The target is a nucleotidyltransferase domain-containing protein from an unclassified Pyrobaculum, with this sequence: MYVERGLRWREVLERWRLYVERLCRRARELLGEVRVVVFGSVARGDWSADSDIDVLVISPNAPEDPWERAKVAAALREAAGEAAALLELHIVRPEQYLGWYKRFIDAEVEVC

The starting design is a minibinder of 90 residues: RRIVEVRAEGNTVYIGPRDAETGKVLRVLPLNIRDLRFSRRSFDRTVERIAEILSRPGISRDELRRRIAEILSTPRSAEAIARALRELAQ

Folding the sequences together gives this model.
Amino acid sequence: MYVERGLRWREVLERWRLYVERLCRRARELLGEVRVVVFGSVARGDWSADSDIDVLVISPNAPEDPWERAKVAAALREAAGEAAALLELHIVRPEQYLGWYKRFIDAEVEVC
Amino acid sequence: RRIVEVRAEGNTVYIGPRDAETGKVLRVLPLNIRDLRFSRRSFDRTVERIAEILSRPGISRDELRRRIAEILSTPRSAEAIARALRELAQ
Repeated sequence: MYVERGLRWREVLERWRLYVERLCRRARELLGEVRVVVFGSVARGDWSADSDIDVLVISPNAPEDPWERAKVAAALREAAGEAAALLELHIVRPEQYLGWYKRFIDAEVEVC
Repeated sequence: RRIVEVRAEGNTVYIGPRDAETGKVLRVLPLNIRDLRFSRRSFDRTVERIAEILSRPGISRDELRRRIAEILSTPRSAEAIARALRELAQ
């Protein structure tokens, strides 16, 4: 059985940077050179309690193998603690960021 | 058509559909089974993601959701969850 925590999700979203900074530290441990960028409603400042935290993890060392990439994603989600349930993680190489994501993102906050 | 590979490691189940035409796993969904206990939102999203992955003729999306929800809500190890999802995928 799981518990709905609506008021807690607002508190988590209000403190989103704290959790993403933890994710940043773990990402550096796993991938070395990284940039961690938040986009979407959190970056625009128009989030609601139902919003995701959309996170790009950009690294030349991002695994191309989807199984290895999923292991990195799992470790980063764990590092984010209480925010884990709200994360939409995108682990990409710099060329994928430049070739696709950057073109369609209207607001960004670089955390690390 | 895809074959689904399901793996377990620690408290995480990894679900990777294999594209039948290319033979490649394109994306792998990691599922930390402990995280599902803390959020109805996370649980429902995970059920829907797995239902999409396991979608096939002969079973309705509603029935897939029900079966997946039963698997994820019953206390069991990541390995047992992976086994149950493999059986459901067949």

The site has two main parts. In one, a target helix displays P66, W67, A70 and K71 to the binder's strands and a nearby loop. Binder residues E5, R7, Y14, V25 and V28 gather around the target's W67, while binder E9 pairs with target K71. In the other, binder S39 rests on target W9, and R41, R45 and R49 of the binder's first helix face an acidic patch formed by target D50, D52 and E88.

All structures here are predictions, and every binding outcome is computed from their interfaces, not measured. Each round makes substitutions in the best binder so far, called the template.

Round 1 tries S39T, in the loop before the first helix, and is predicted to be harmful. Serine and threonine both lie against target W9. Threonine keeps the hydroxyl and adds a methyl branch, but the contacts do not show why that should cost anything.

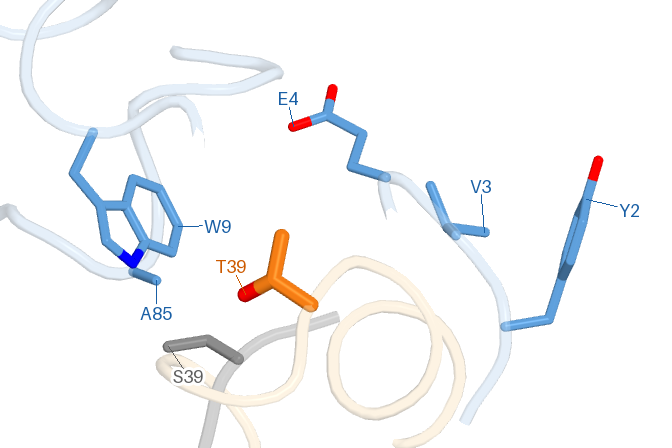
S39T near target Y2, W9 and A85, with the old side chain in gray, the new one in orange and target residues in blue. Each close-up shows one of several predicted models, with close polar atoms joined by dashes; the discussion ignores those that don't recur across predictions.

Round 2 combines V25Y/R27E/V28I/L36Y, and computed binding goes down sharply. In the template, both loop valines touch target W67, and V28 also meets target P66 and A70. Larger side chains may crowd this surface, but the variant cannot be placed reliably, so no single substitution can be blamed.

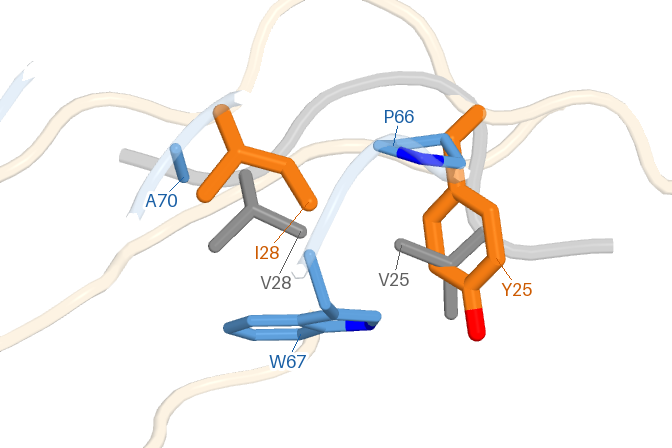
V28I and V25Y beside target P66, W67 and A70.

Round 3 takes R27E alone, which is expected to help. The arginine only grazed target P66, whereas the glutamate forms a salt bridge with target R69. Replacing a like charge with an opposite one probably explains the gain, which comes despite lost contacts with target Y2 and A74. A useful substitution can thus hide in a harmful group. R27E enters the template.

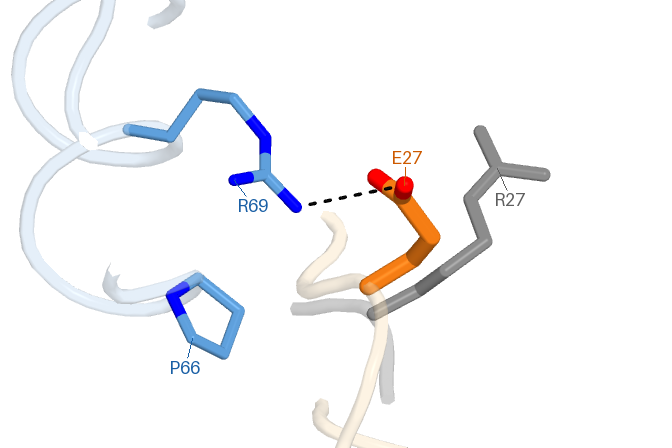
R27E beside target P66 and R69.

In round 4, R65E is predicted to be harmful. This position in the binder's second helix has no stable contact with the target in either form, so the interface offers no explanation for the effect of reversing its charge.

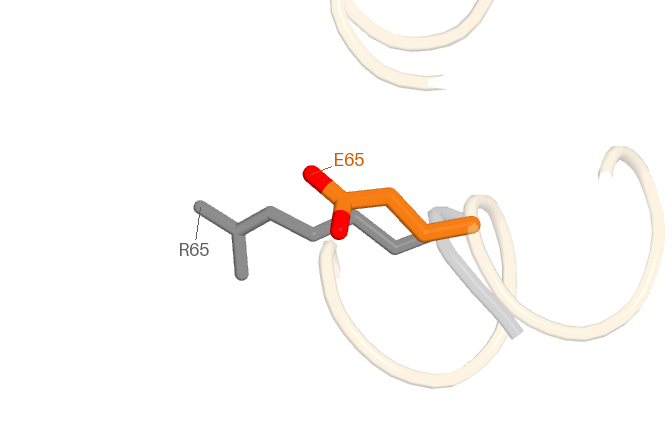
R65E, with no target residue near enough to draw.

Round 5 introduces R7A/V25I/D35N and is expected to hurt greatly. Alanine removes the long side chain that the first strand laid against target W67, and isoleucine enlarges another neighbor of that ring. Binder D35 had only brushed target A84. A disturbed fit around the tryptophan is plausible, though there is no dependable model of this complex.

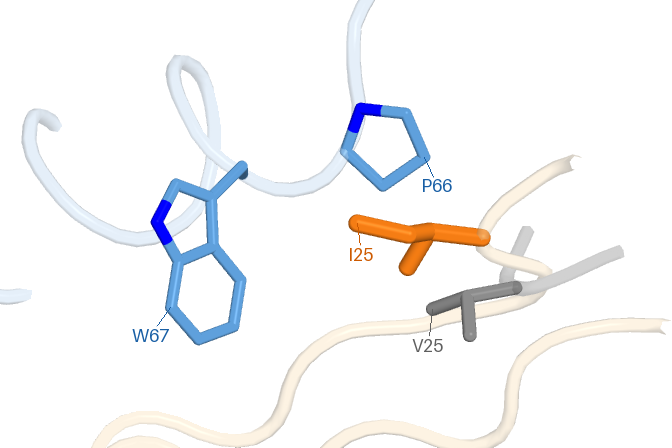
V25I beside target P66 and W67.

With R7M/V28Y/D35L/R41Y in round 6, computed binding falls steeply. Binder M7 and Y28 keep their predecessors' partners, and L35 hardly reaches the target. Y41 still lies on target W9 and L86 but lacks the arginine's hydrogen bonds to the target backbone at A49, D50 and S51. Binder E5 and V25 also leave target W67, so both parts of the site may contribute to the loss.

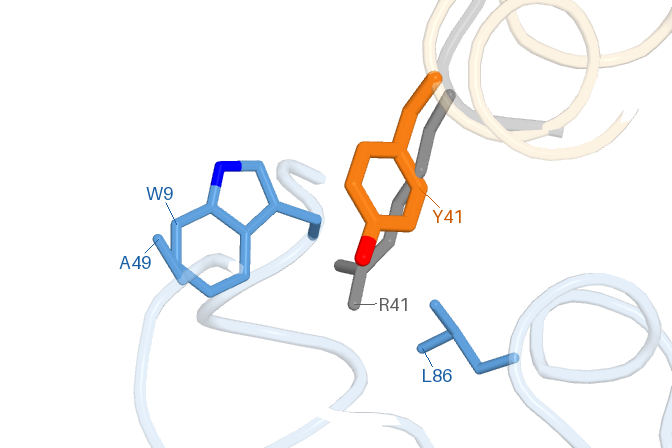
R41Y near target W9, A49 and L86, with the old binder laid onto the new pose.

Round 7 tests R7W/G16D/L26P/E27M, a set predicted to be very harmful. No trustworthy pose emerges, but the template suggests reasons. Methionine cannot keep the salt bridge to target R69, and proline could distort the loop where the backbone of binder L26 hydrogen-bonds to that same arginine. The other substitutions put bulk and charge beside target W67.

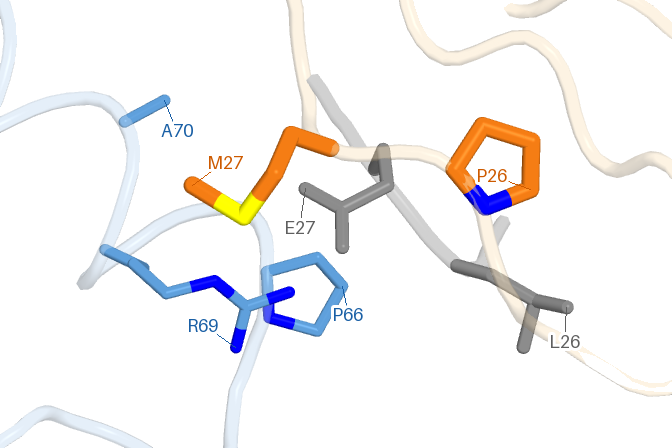
L26P and E27M near target P66, R69 and A70, with the variant laid onto the earlier design's pose.

Round 8 brings T12V/D35F/F38A/S39T, and computed binding goes up. On the second strand, V12 gains a contact with target A74. In the loop, F35 lies against target R77 and A84, where aspartate made almost no contact. Position 38 trades target Y2 for W9, which binder T39 also touches.

The added nonpolar packing probably outweighs the loss of hydrogen bonds to target R69 and A49, although the credit cannot be divided. All four substitutions are carried forward, including S39T, which was unfavorable alone.

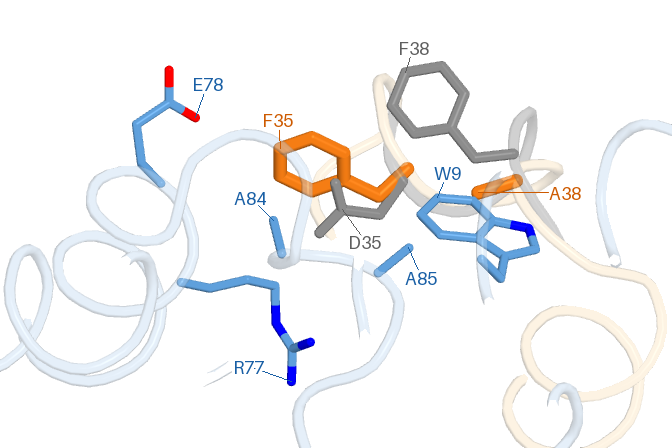
F38A and D35F near target W9, R77, E78 and A84, with the old binder laid onto the new pose.

E79R, in round 9, is predicted to be harmless, leaving computed binding about level. Neither side chain engages the target from the binder's third helix. The backbone hydrogen bond from binder L26 to target R69 reappears without evident benefit, and the template stays as it is.

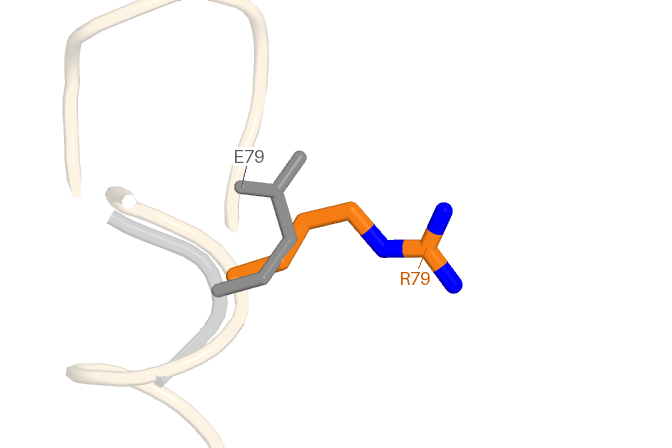
E79R, with no target residue within drawing range.

Round 10 makes three conservative substitutions, I15V/R40K/T46S, and is predicted to be helpful. None of the new side chains holds a steady contact with the target, and position 40 gives up one with target Y2. Binder R45, however, now rests against target E88. A subtle adjustment of the first helix is possible, but the contacts leave the cause open. This variant becomes the template.

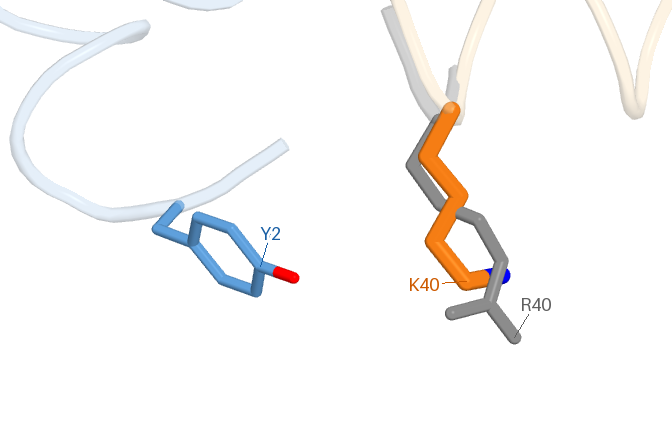
R40K near target Y2.

In round 11, E5V/R7E/L26Y/A38S sends computed binding far down. Positions 5 and 7 still touch target W67. Binder Y26, though, loses the leucine's packing on target P66 and its backbone hydrogen bond to R69, while S38 loses the alanine's backbone hydrogen bond to target R5. Side-chain changes can evidently cost main-chain bonds, which may account for part of the drop.

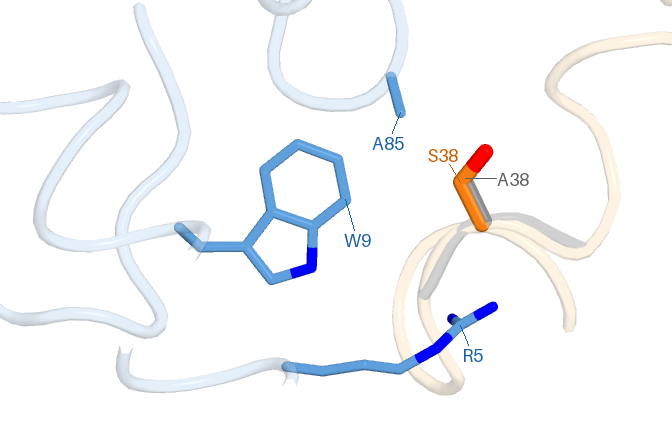
A38S beside target R5, W9 and A85.

Round 12 tries A38E/T39V/R41Q, which is expected to hurt. Neutral glutamine gives up the salt bridge to target D52, and E38 leaves target R5 and W9 for A85. Further contacts with target A85 appear, and binder E27 renews a salt bridge to target R69 that had lapsed in the template. These gains apparently fall short of the losses.

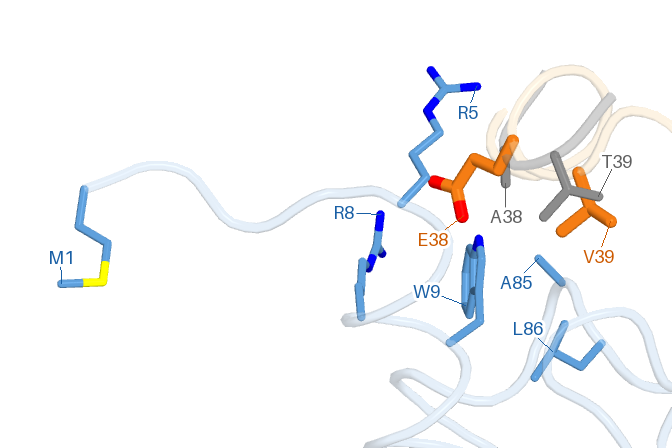
A38E and T39V among target R5, W9, A85 and L86.

Round 13 changes one residue, R7L, and computed binding goes down sharply. Leucine still touches target W67, so the presence of a contact does not explain the result, but its kind may. Arginine can lay a flat, positively charged group against an indole ring in a cation–π interaction. Leucine cannot, nor can the alanine, methionine, tryptophan or glutamate tried here earlier.

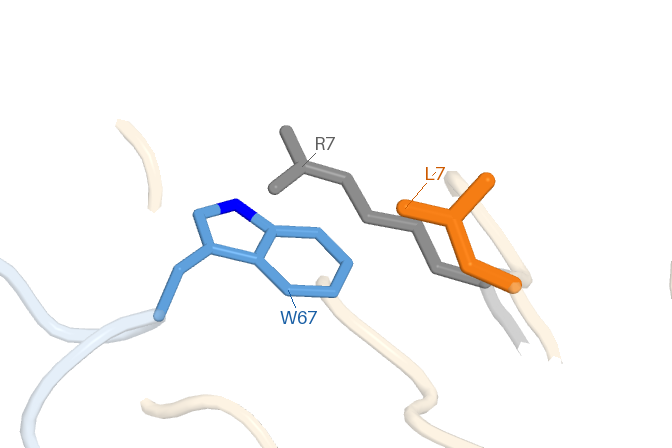
R7L against target W67.

The substitutions of round 14, E9S/L26F/A38L, are predicted to be harmful. Serine removes the first strand's salt bridge to target K71. Binder F26 keeps the backbone bond to target R69 but no longer covers P66, and binder L38 reaches target A85 while losing the bond to R5. Any of these losses could contribute.

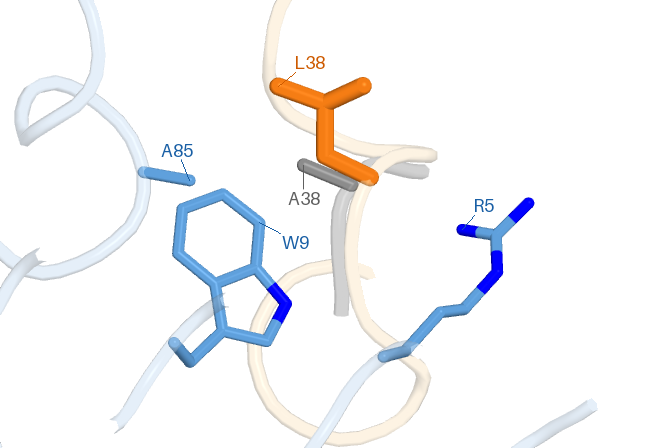
A38L beside target R5, W9 and A85.

Round 15 applies E5R/V12L/T22I/R41K and is expected to hurt badly. Positions 5 and 12 keep their partners, and K41 preserves the salt bridge to target D52 while bonding to the backbone of D50. The clearest loss is in a binder loop, where T22 sat against target W100 and Y101 and isoleucine does not. That may matter, though the retained contacts could also fit less well.

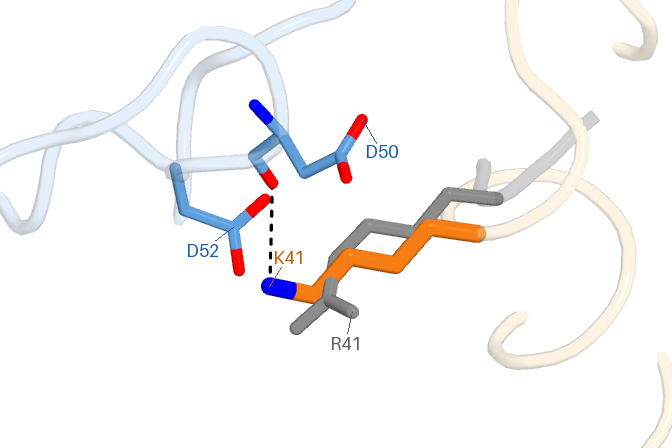
R41K facing target D50 and D52.

For R7F/V12K/T22F/R37E in round 16, computed binding drops steeply. The pose is too uncertain to read. Judging from the template, the set removes the arginine from target W67, puts a charge against the small, nonpolar target A74, and brings a bulky ring to target W100 and Y101.

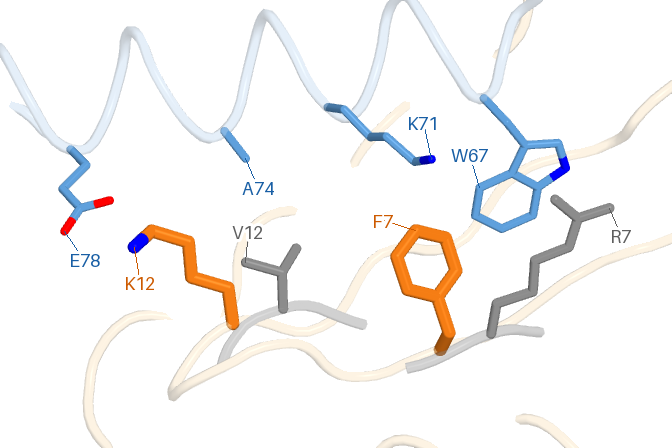
R7F and V12K near target W67, K71, A74 and E78.

Round 17 tests T22V/E27N/T39D/R41Y, which is predicted to be strongly harmful. Binder V22 leaves target W100 and Y101, N27 has no lasting partner, and D39 only skims target W9. Y41 packs among target R5, W9, A85 and L86 but cannot form the salt bridge to D52. The whole binder shifts, and its new contacts seem a poor exchange for the old ones.

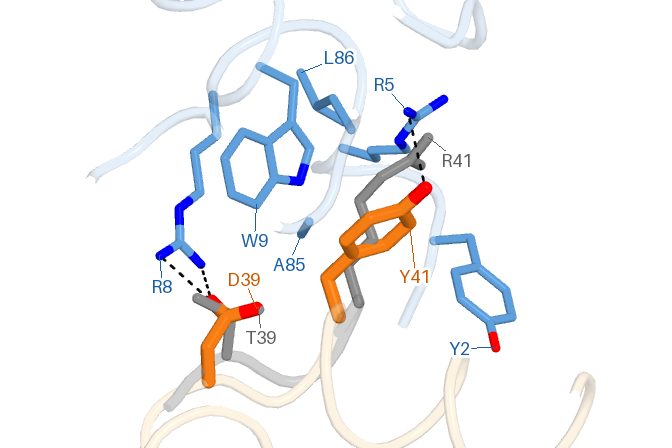
R41Y and T39D near target R5, W9, A85 and L86, with the old binder laid onto the new pose.

In round 18, V12L/Y14N/F35L/R37Y is expected to hurt severely. Two aromatic side chains disappear from the binder: Y14, which spanned target W67, A70 and K71, and F35, which covered target R77, E78 and A84. Smaller replacements probably cover these surfaces less well, but no reliable complex is available to confirm it.

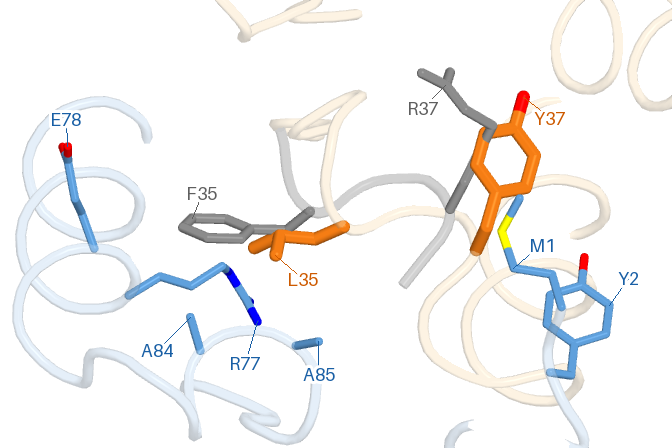
F35L and R37Y near target M1, Y2, R77, E78 and A84.

Round 19 combines R7F/L26W/A38M, and computed binding goes down by a wide margin. The variant finds no convincing placement. Losing the arginine at target W67 may be enough, given round 13, while larger residues at binder positions 26 and 38 could disturb the backbone bonds to target R69 and R5.

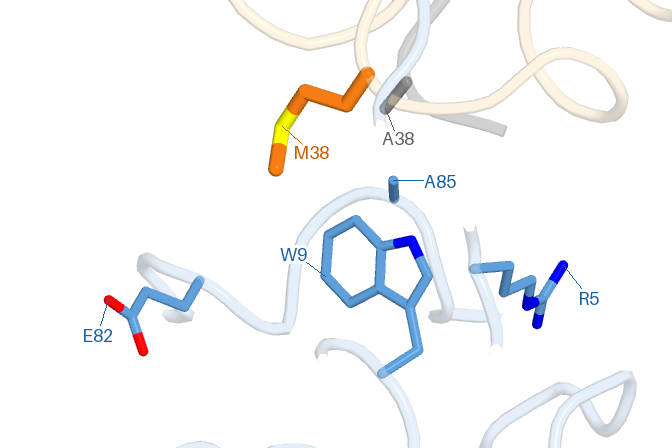
A38M near target R5, W9, E82 and A85.

The best design is the template from round 10, which carries T12V/I15V/R27E/D35F/F38A/S39T/R40K/T46S and is predicted to bind far better than the starting design. Its interface is modelled with confidence, and its sequence is: RRIVEVRAEGNVVYVGPRDAETGKVLEVLPLNIRFLRATKRSFDRSVERIAEILSRPGISRDELRRRIAEILSTPRSAEAIARALRELAQ

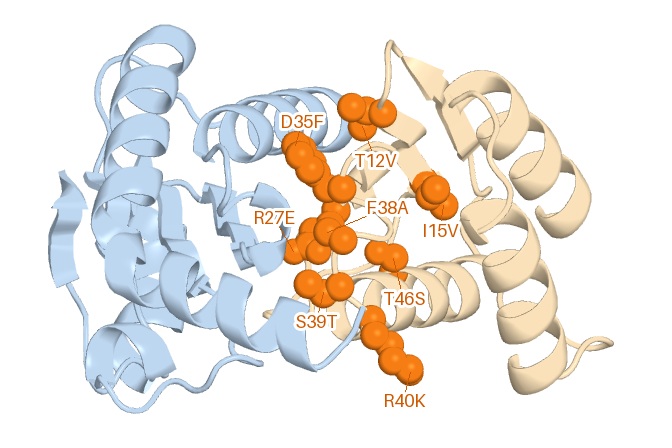
The final complex, with the target in pale blue, the binder in pale orange and side chains that differ from the start as orange spheres.

The predictions favor a binder that surrounds target W67 with E5, R7, Y14 and V28, with binder E9 paired to target K71 alongside. The case for arginine at position 7 is the clearest, since leucine alone causes a large computed loss and every group that replaces it also fares badly. Glutamate is preferred to arginine at binder position 27, near target R69, although its salt bridge comes and goes. Opposite target D52 and E88, the favored helix presents R41, R45 and R49.

Substitutions made in groups give less certain support for the remaining binder positions: valine at 12 against target A74, threonine at 22 against W100 and Y101, leucine at 26 against P66, phenylalanine at 35 across R77, E78 and A84, and alanine at 38 beside R5 and W9. The predictions argue against replacing binder R7 or R41, shrinking the aromatic residues at 14 and 35, or placing bulky side chains at 26 and 38, where the binder's backbone makes hydrogen bonds to the target.